Design review of a nanobody against a DUF6471 domain-containing protein

The target is a DUF6471 domain-containing protein from Alphaproteobacteria.

Target sequence: MAIVSDMVTIVTMEDAMSDLSKWEGQAKALLKSELKRRGVTYGQLVEKLETVGVSESEPNVRNKLSRGKFTAAFMMACLEAIDARELRL

Starting nanobody, numbered sequentially along the chain: QVQLQESGGGSVQAGGSLKLSCAASGRTFSKYIIGWFRQAPGQDREFVATITKSGRTHYADSVKGRFTISRDNAKNTGYLQMNSLKPEDTAVYYCAAAKGGFLFDEDSYDYWGQGTQVTVSS

The two are predicted to dock like this:
Amino acid sequence: MAIVSDMVTIVTMEDAMSDLSKWEGQAKALLKSELKRRGVTYGQLVEKLETVGVSESEPNVRNKLSRGKFTAAFMMACLEAIDARELRL
Amino acid sequence: QVQLQESGGGSVQAGGSLKLSCAASGRTFSKYIIGWFRQAPGQDREFVATITKSGRTHYADSVKGRFTISRDNAKNTGYLQMNSLKPEDTAVYYCAAAKGGFLFDEDSYDYWGQGTQVTVSS
């Protein structure tokens, strides 16, 4: 004779933050893949961003692309600066 | 920190020229982007020109080819040479300084001068 008890499932705030990080991971992967495909370094990206009226330092660009927490406006500026015309999600 | 003071404003006839100066106080002028904005009566303040720390320049379409922004880091001074002036250029002109960001957006500029009046008569 055996007794089986149900396990209580607990949802934590860490699970909710993990879901957000999926989208941040997708955003950075999209931008990084466009840079890689064009052979654009972060230093070159900084120079190209100045041509479209955006001033950033290379450390700040590196940090933004590492975290994937950049704004949509920053992403659009990067894509224009590298002449990216199309994204596939 | 940086403090900015514009000079060189005044009245001219259409087709004339003026050169505005933006004198900066502080040791680190070379670390700032310098921008010029203008505000005509009853209108929002609008972007005119910007020069980056490396000397790259950008202009509003309405002034491109007529205005030239420059800087002299040794003198802690920015300049706006305004040629072929039109009555539509009549405004208060502001110098501004930014550390970085979207350089056509006035919200990127942390430090502002008091403004200098430019009046262009037809």
């Amino acid at each position: 004779m055996a007794i089986v008890s149900d396990m209580v499932t607990i949802v934590t705030m860490e699970d909710a933050m993990s879901d957000l990080s999926k989208w941040e991971g997708q955003a950075k992967a999209l931008l990084k893949s466009e840079l890689k495909r064009r052979g654009v370094t972060y230093g070159q990206l900084v120079e190209k961003l100045e041509t479209v009226g955006v001033s950033e330092s290379e450390p700040n660009v590196r940090n933004k692309l590492s975290r994937g927490k950049f704004t949509a406006a920053f992403m659009m500026a990067c894509l224009e600066a590298i002449d990216a015309r199309e994204l596939r999600l | 920190q940086v403090q900015l003071q514009e000079s060189g404003g005044g009245s001219v006839q259409a087709g004339g020229s003026l050169k505005l100066s933006c004198a900066a106080s502080g040791r680190t002028f070379s670390k700032y982007i310098i921008g010029w904005f203008r505000q005509a009566p009853g209108q929002d303040r609008e972007f005119v020109a910007t020069i980056t720390k490396s000397g790259r320049t950008h202009y509003a379409d309405s002034v491109k080819g007529r205005f030239t922004i420059s800087r002299d880091n040794a003198k802690n001074t920015g300049y706006l040479q305004m040629n072929s002036l039109k009555p539509e250029d009549t405004a208060v002109y502001y110098c501004a300084a930014a550390k970085g960001g979207f350089l056509f957006d006035e919200d990127s500029y942390d430090y502002w001068g008091q403004g200098t009046q430019v009046t262009v008569s037809s």

All structures and outcomes here come from computation, and none was measured in an experiment.

The first design, L103R/F104R, was predicted to bind far more weakly than the starting nanobody, which remained the running best. In the binder's CDR3, Leu103 had formed a backbone-to-backbone hydrogen bond with target Gly53 and packed against target Gly53 and Ser55, while Phe104 also lay against that glycine. With the arginines, no reliable complex could be modelled. Two long, charged side chains probably suited this uncharged stretch of target loop poorly.

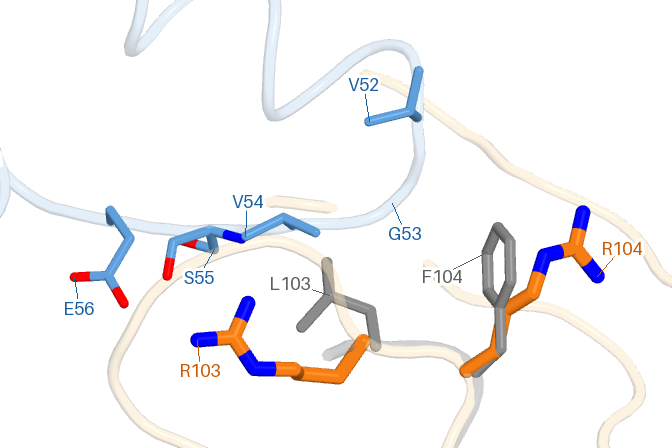
L103R/F104R laid onto the earlier pose beside target Val52 to Glu56, with old side chains gray, new ones orange and target residues blue. Only one of the repeated predictions is pictured each time, with dashes for its possible hydrogen bonds; the discussion ignores those that don't recur across predictions.

The modelled grip of the R56Y/G100S variant tightened, and it became the running best. In CDR2, Tyr56 packed against target Glu50 and Thr51, as the arginine had. In CDR3, Ser100 brushed target Ser55 and Glu56, where glycine had grazed only Ser55. Elsewhere, binder Ile33 settled against target Ser55, and binder His58 gained a hydrogen bond to the backbone of target Gly53. The benefit may have come from this closer overall fit, and could not be assigned to either change.

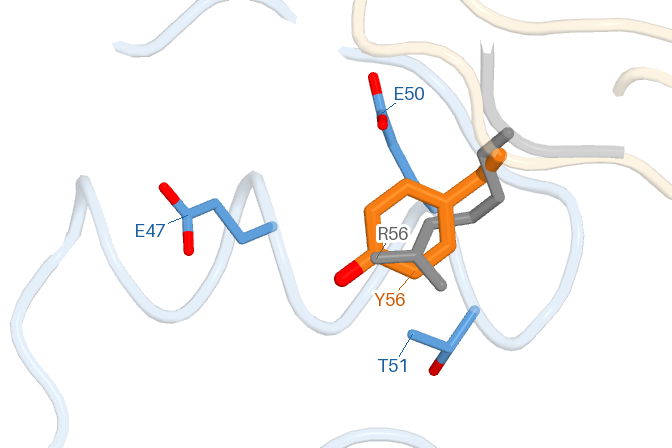
R56Y beside target Glu47, Glu50 and Thr51.

With Y56H/L103T, the predicted association deteriorated. Binder His56 still packed on target Glu50 but no longer on Thr51. Binder Thr103 kept the backbone bond to target Gly53 and added another hydrogen bond to that residue's backbone, yet lost the packing on target Ser55. The extra polar contact apparently did not make up for the reduced packing.

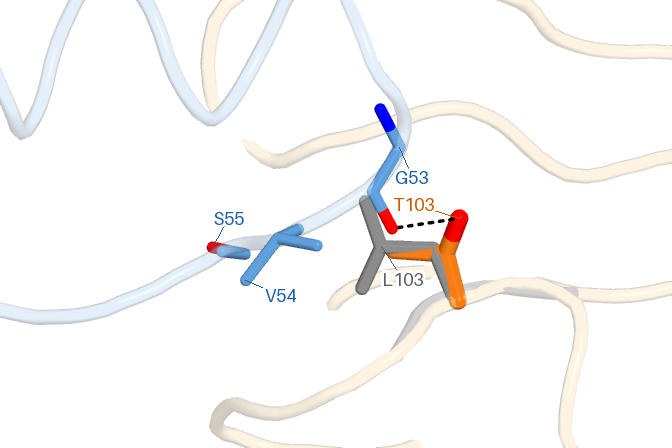
L103T beside target Gly53, Val54 and Ser55.

The T52D/K99Q variant was predicted to be a much worse binder than the running best, and yielded no dependable pose. Binder Thr52, in CDR2, had packed against target Glu50 and hydrogen-bonded to it, whereas Lys99, in CDR3, had only grazed target Ser55. Aspartate would replace a hydrogen-bond donor with a negative charge beside the glutamate. Repulsion was therefore a plausible cause, although losing the lysine's positive charge may have contributed.

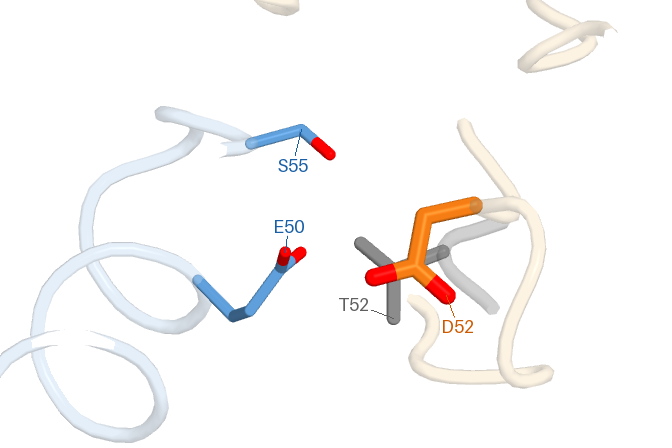
T52D with target Glu50 and Ser55.

All told, G101L/F102R was expected to bind far more weakly. In CDR3, Gly101 had made a backbone-to-backbone hydrogen bond with target Ser55, and Phe102 had rested on target Val54, Ala73 and Phe74. The variant could not be placed on the target with confidence. Leucine may have crowded the close approach of the backbones, and arginine brought a charge to a hydrophobic patch.

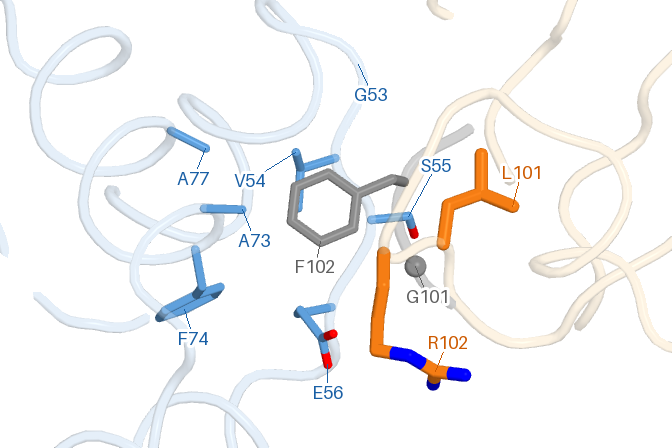
G101L/F102R laid onto the earlier pose, near target Val54, Ser55, Ala73 and Phe74.

Set against H58N/S100Y, the running best remained the better predicted binder. His58, in the binder's CDR2, had hydrogen-bonded to the backbones of target Glu50 and Gly53 and packed on Thr51, Val52 and Gly53. Asparagine retained only the bond to Glu50. Binder Tyr100 gained packing on target Ser55, Glu56 and Ser57, but the pair still lost ground, suggesting that the histidine ring supplied a fit the smaller amide could not.

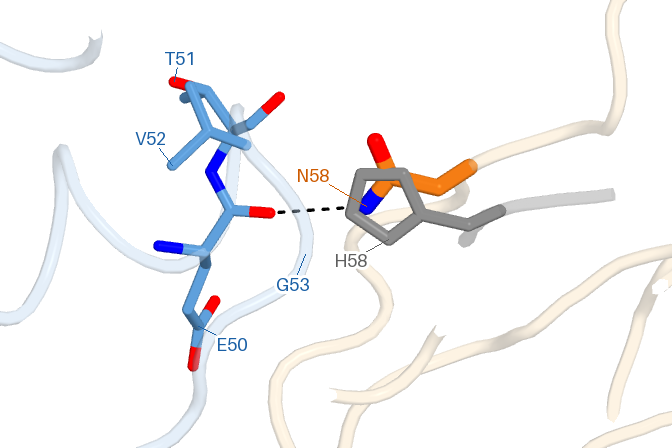
H58N beside target Glu50, Thr51, Val52 and Gly53.

The computed grip of S54K/Y56S loosened. Binder Ser54, in CDR2, had hydrogen-bonded to target Glu50, while the lysine merely skimmed target Val46, Glu47 and Glu50. Binder Ser56 hardly reached Glu50, and the bond from binder His58 to target Gly53 disappeared. A positive charge near two glutamates might look attractive, but here it formed no salt bridge to replace the lost contacts.

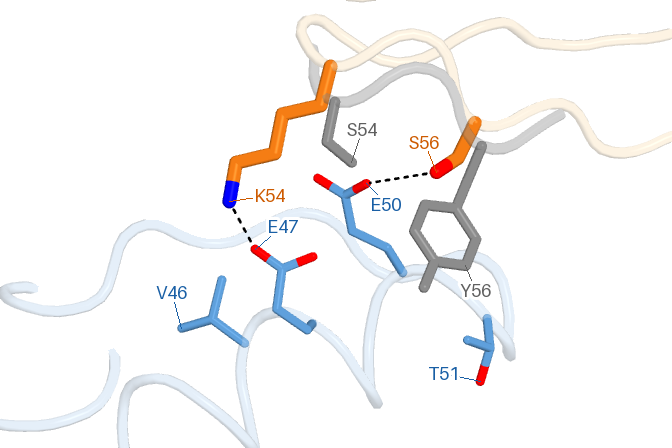
S54K/Y56S beside target Val46, Glu47, Glu50 and Thr51.

With K99T/L103T, the association seemed to weaken in the model. Binder Thr99 touched target Ser55 as lightly as the lysine had. Binder Thr103 again added a hydrogen bond to target Gly53 and gave up packing on Ser55. Both designs containing Thr103 had fallen behind, which pointed to a preference for leucine's larger nonpolar surface, though the change was never tested alone.

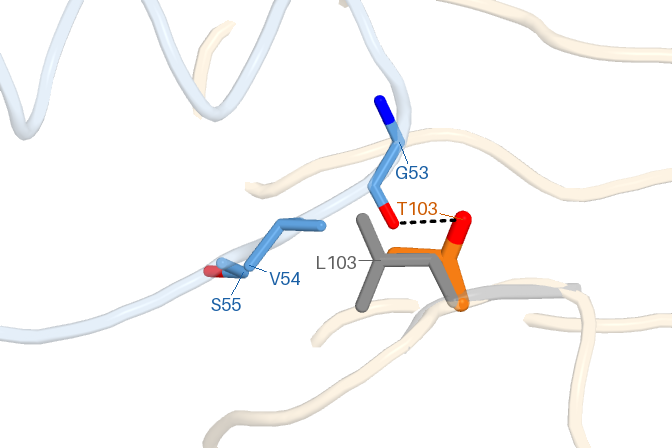
L103T against target Gly53, Val54 and Ser55.

Toward this target, F102N was a far poorer predicted binder than the running best. The binder's phenylalanine had covered target Val54, Ala73 and Phe74, whereas asparagine left all three and made only glancing contact with target Gly53. As a single change, it showed directly that this position mattered. A short polar side chain presumably could not bury the hydrophobic patch where the target's loop met a helix.

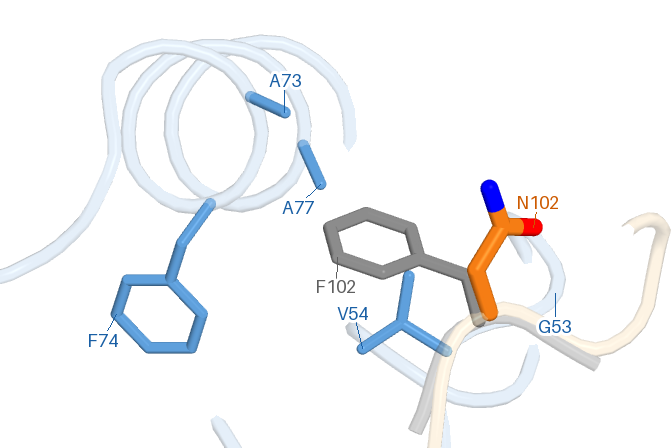
F102N with target Gly53, Val54, Ala73, Phe74 and Ala77.

Overall, G101P was predicted to bind much more weakly, and no credible pose emerged. Binder Gly101 had paired its backbone with that of target Ser55. Proline has no backbone NH to donate and sharply restricts the shape of a loop, so either property could have broken that pairing.

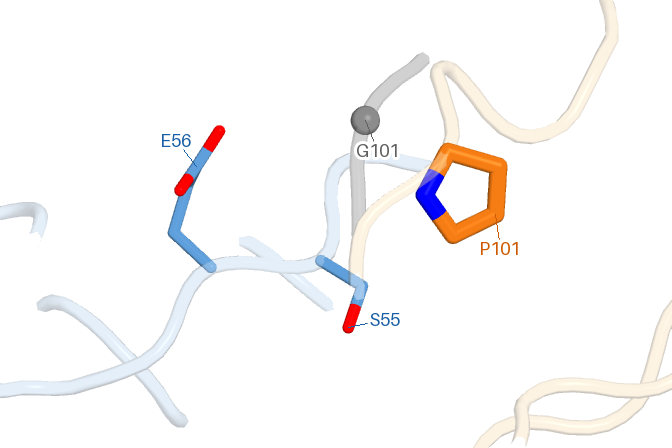
G101P laid onto the earlier pose beside target Ser55 and Glu56.

Y56I roughly matched the running best in predicted binding and was not carried forward. Binder Ile56 packed on target Glu50 but not Thr51, and binder His58 lost its bond to target Gly53. Those two contacts thus seemed dispensable in this setting, and an aromatic ring was not required at binder position 56. The result also cautioned against blaming the same losses for the setbacks with histidine and serine there.

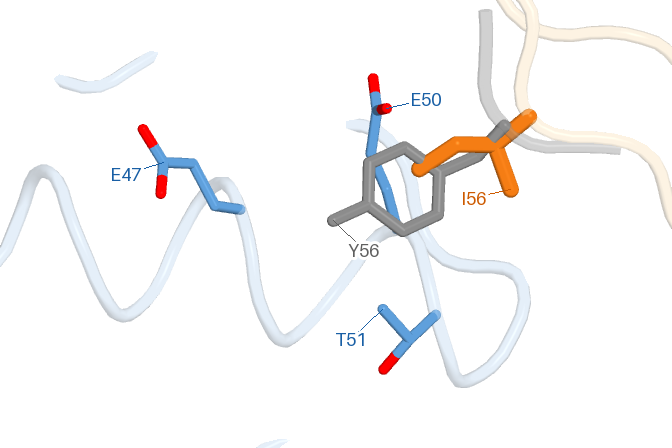
Y56I beside target Glu47, Glu50 and Thr51.

The predicted grip of G101A/F102N loosened drastically, leaving no trustworthy pose. Binder Gly101 had bonded to target Ser55, and Phe102 had packed on the target's hydrophobic patch. Since F102N had been very costly alone, this design said little about alanine. The asparagine by itself had still allowed a pose, however, hinting that even a methyl group at binder position 101 added strain.

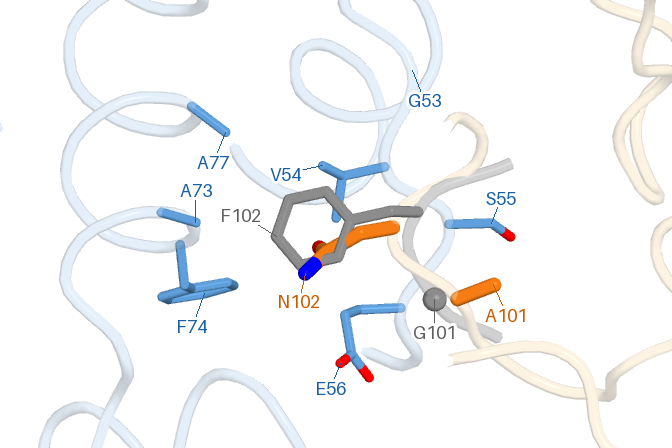
G101A/F102N near target Val54, Ser55, Ala73 and Phe74.

With Y56S/G101S, the computed association deteriorated sharply, and the binder could not be reliably positioned. The changes affected both Tyr56, which had packed on target Glu50 and Thr51, and Gly101, the backbone partner of target Ser55. Binder Ser56 had appeared earlier in a design that kept its pose, so suspicion fell mainly on replacing the glycine.

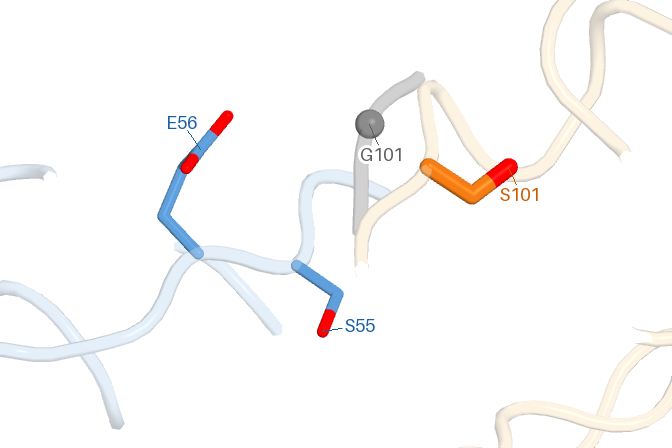
G101S laid onto the earlier pose beside target Ser55 and Glu56.

The G101Y/F104P variant was expected to be a much worse binder than the running best, and its placement remained uncertain. Tyrosine put a large ring where binder Gly101 had met the backbone of target Ser55. Proline removed the ring that binder Phe104 had laid against target Gly53 and probably stiffened CDR3. The effects were inseparable, but fitted the pattern that every design lacking Gly101 lost its pose.

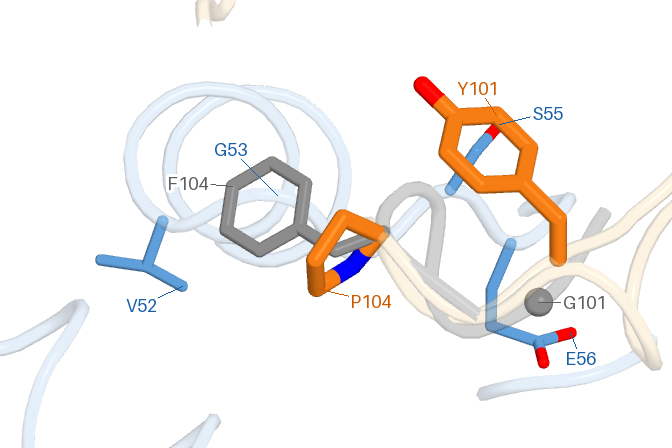
G101Y/F104P laid onto the earlier pose near target Val52, Gly53, Ser55 and Glu56.

Taken together, S100Y/L103Y was predicted to bind far more weakly, with no convincing complex. Binder Ser100 had lightly touched target Ser55 and Glu56, and Leu103 had fitted against target Gly53 and Ser55. Tyr100 had been accommodated in an earlier pose, so the likelier problem was a bulky ring at binder position 103, or the two rings together.

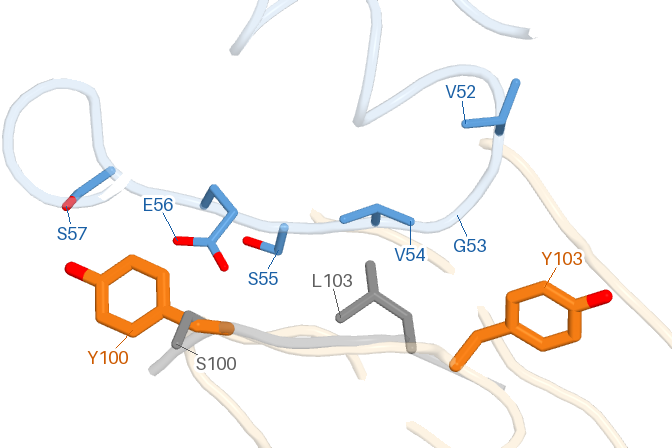
S100Y/L103Y beside target Val52 to Ser57.

I33A outperformed the running best as a predicted binder and took its place. Ile33, in the binder's CDR1, had packed on target Ser55, while alanine made no consistent contact. The gains appeared in CDR2, where Lys53 hydrogen-bonded to the backbone of target Glu56, the Ser54 backbone to target Glu50, and Tyr56 to target Glu47. Trimming the side chain may have let the neighbouring loop settle closer, an indirect benefit worth more than the contact removed.

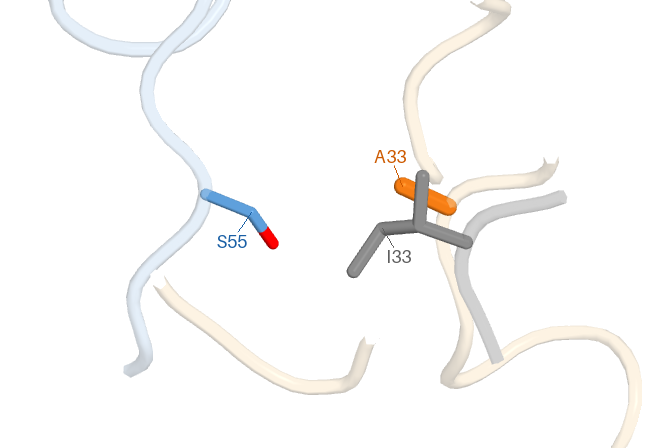
I33A beside target Ser55.

The modelled grip of A98V/F104M tightened, and both CDR3 changes were kept. Neither alanine nor valine at binder position 98 touched the target consistently, and Met104 only brushed target Gly53, where phenylalanine had packed. Nearby, binder Ser100 gained a hydrogen bond to target Glu56, and Leu103 gained packing on target Val54. The changed residues' own contacts did not explain the improvement, which may have reflected a better-seated loop.

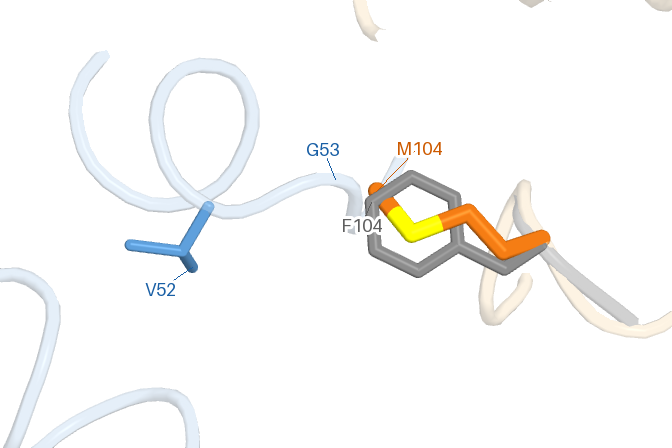
F104M beside target Val52 and Gly53.

That design was the best overall, carrying I33A/R56Y/A98V/G100S/F104M. It was predicted to bind far better than the starting nanobody, with moderate confidence in the modelled interface.

Final sequence: QVQLQESGGGSVQAGGSLKLSCAASGRTFSKYAIGWFRQAPGQDREFVATITKSGYTHYADSVKGRFTISRDNAKNTGYLQMNSLKPEDTAVYYCAAVKSGFLMDEDSYDYWGQGTQVTVSS

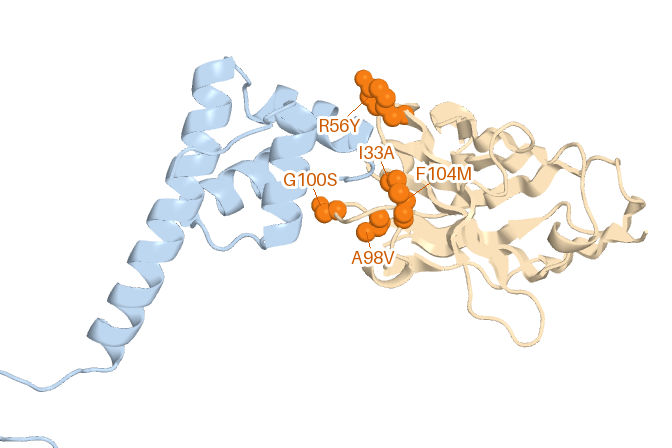
The final complex, with the target pale blue, the binder pale orange and side chains that differ from the start as orange spheres.

The predictions favored a binder that follows the target loop from Gly53 to Glu56 closely with CDR3. The clearest needs were glycine at binder position 101, pairing with the backbone of target Ser55, and a large hydrophobic side chain such as Phe102 over target Val54 and Ala73. Leucine suited binder position 103, combining packing with a backbone bond to target Gly53, while Ser100 offered a hydroxyl to target Glu56.

On the adjoining target helix, the predictions favored neutral hydrogen-bond donors around Glu50, supplied by binder Thr52, Ser54 and His58, although that evidence came from paired changes. Binder position 56 accepted tyrosine or isoleucine, with tyrosine eventually reaching target Glu47. At the margins, a small residue was preferred at binder position 33, and Val98 with Met104 helped as a pair.

The models argued against replacing binder Gly101 or putting a polar or charged residue at position 102. Less certainly, they disfavored an acid facing target Glu50, lysine at binder position 54, and threonine, arginine or tyrosine at position 103.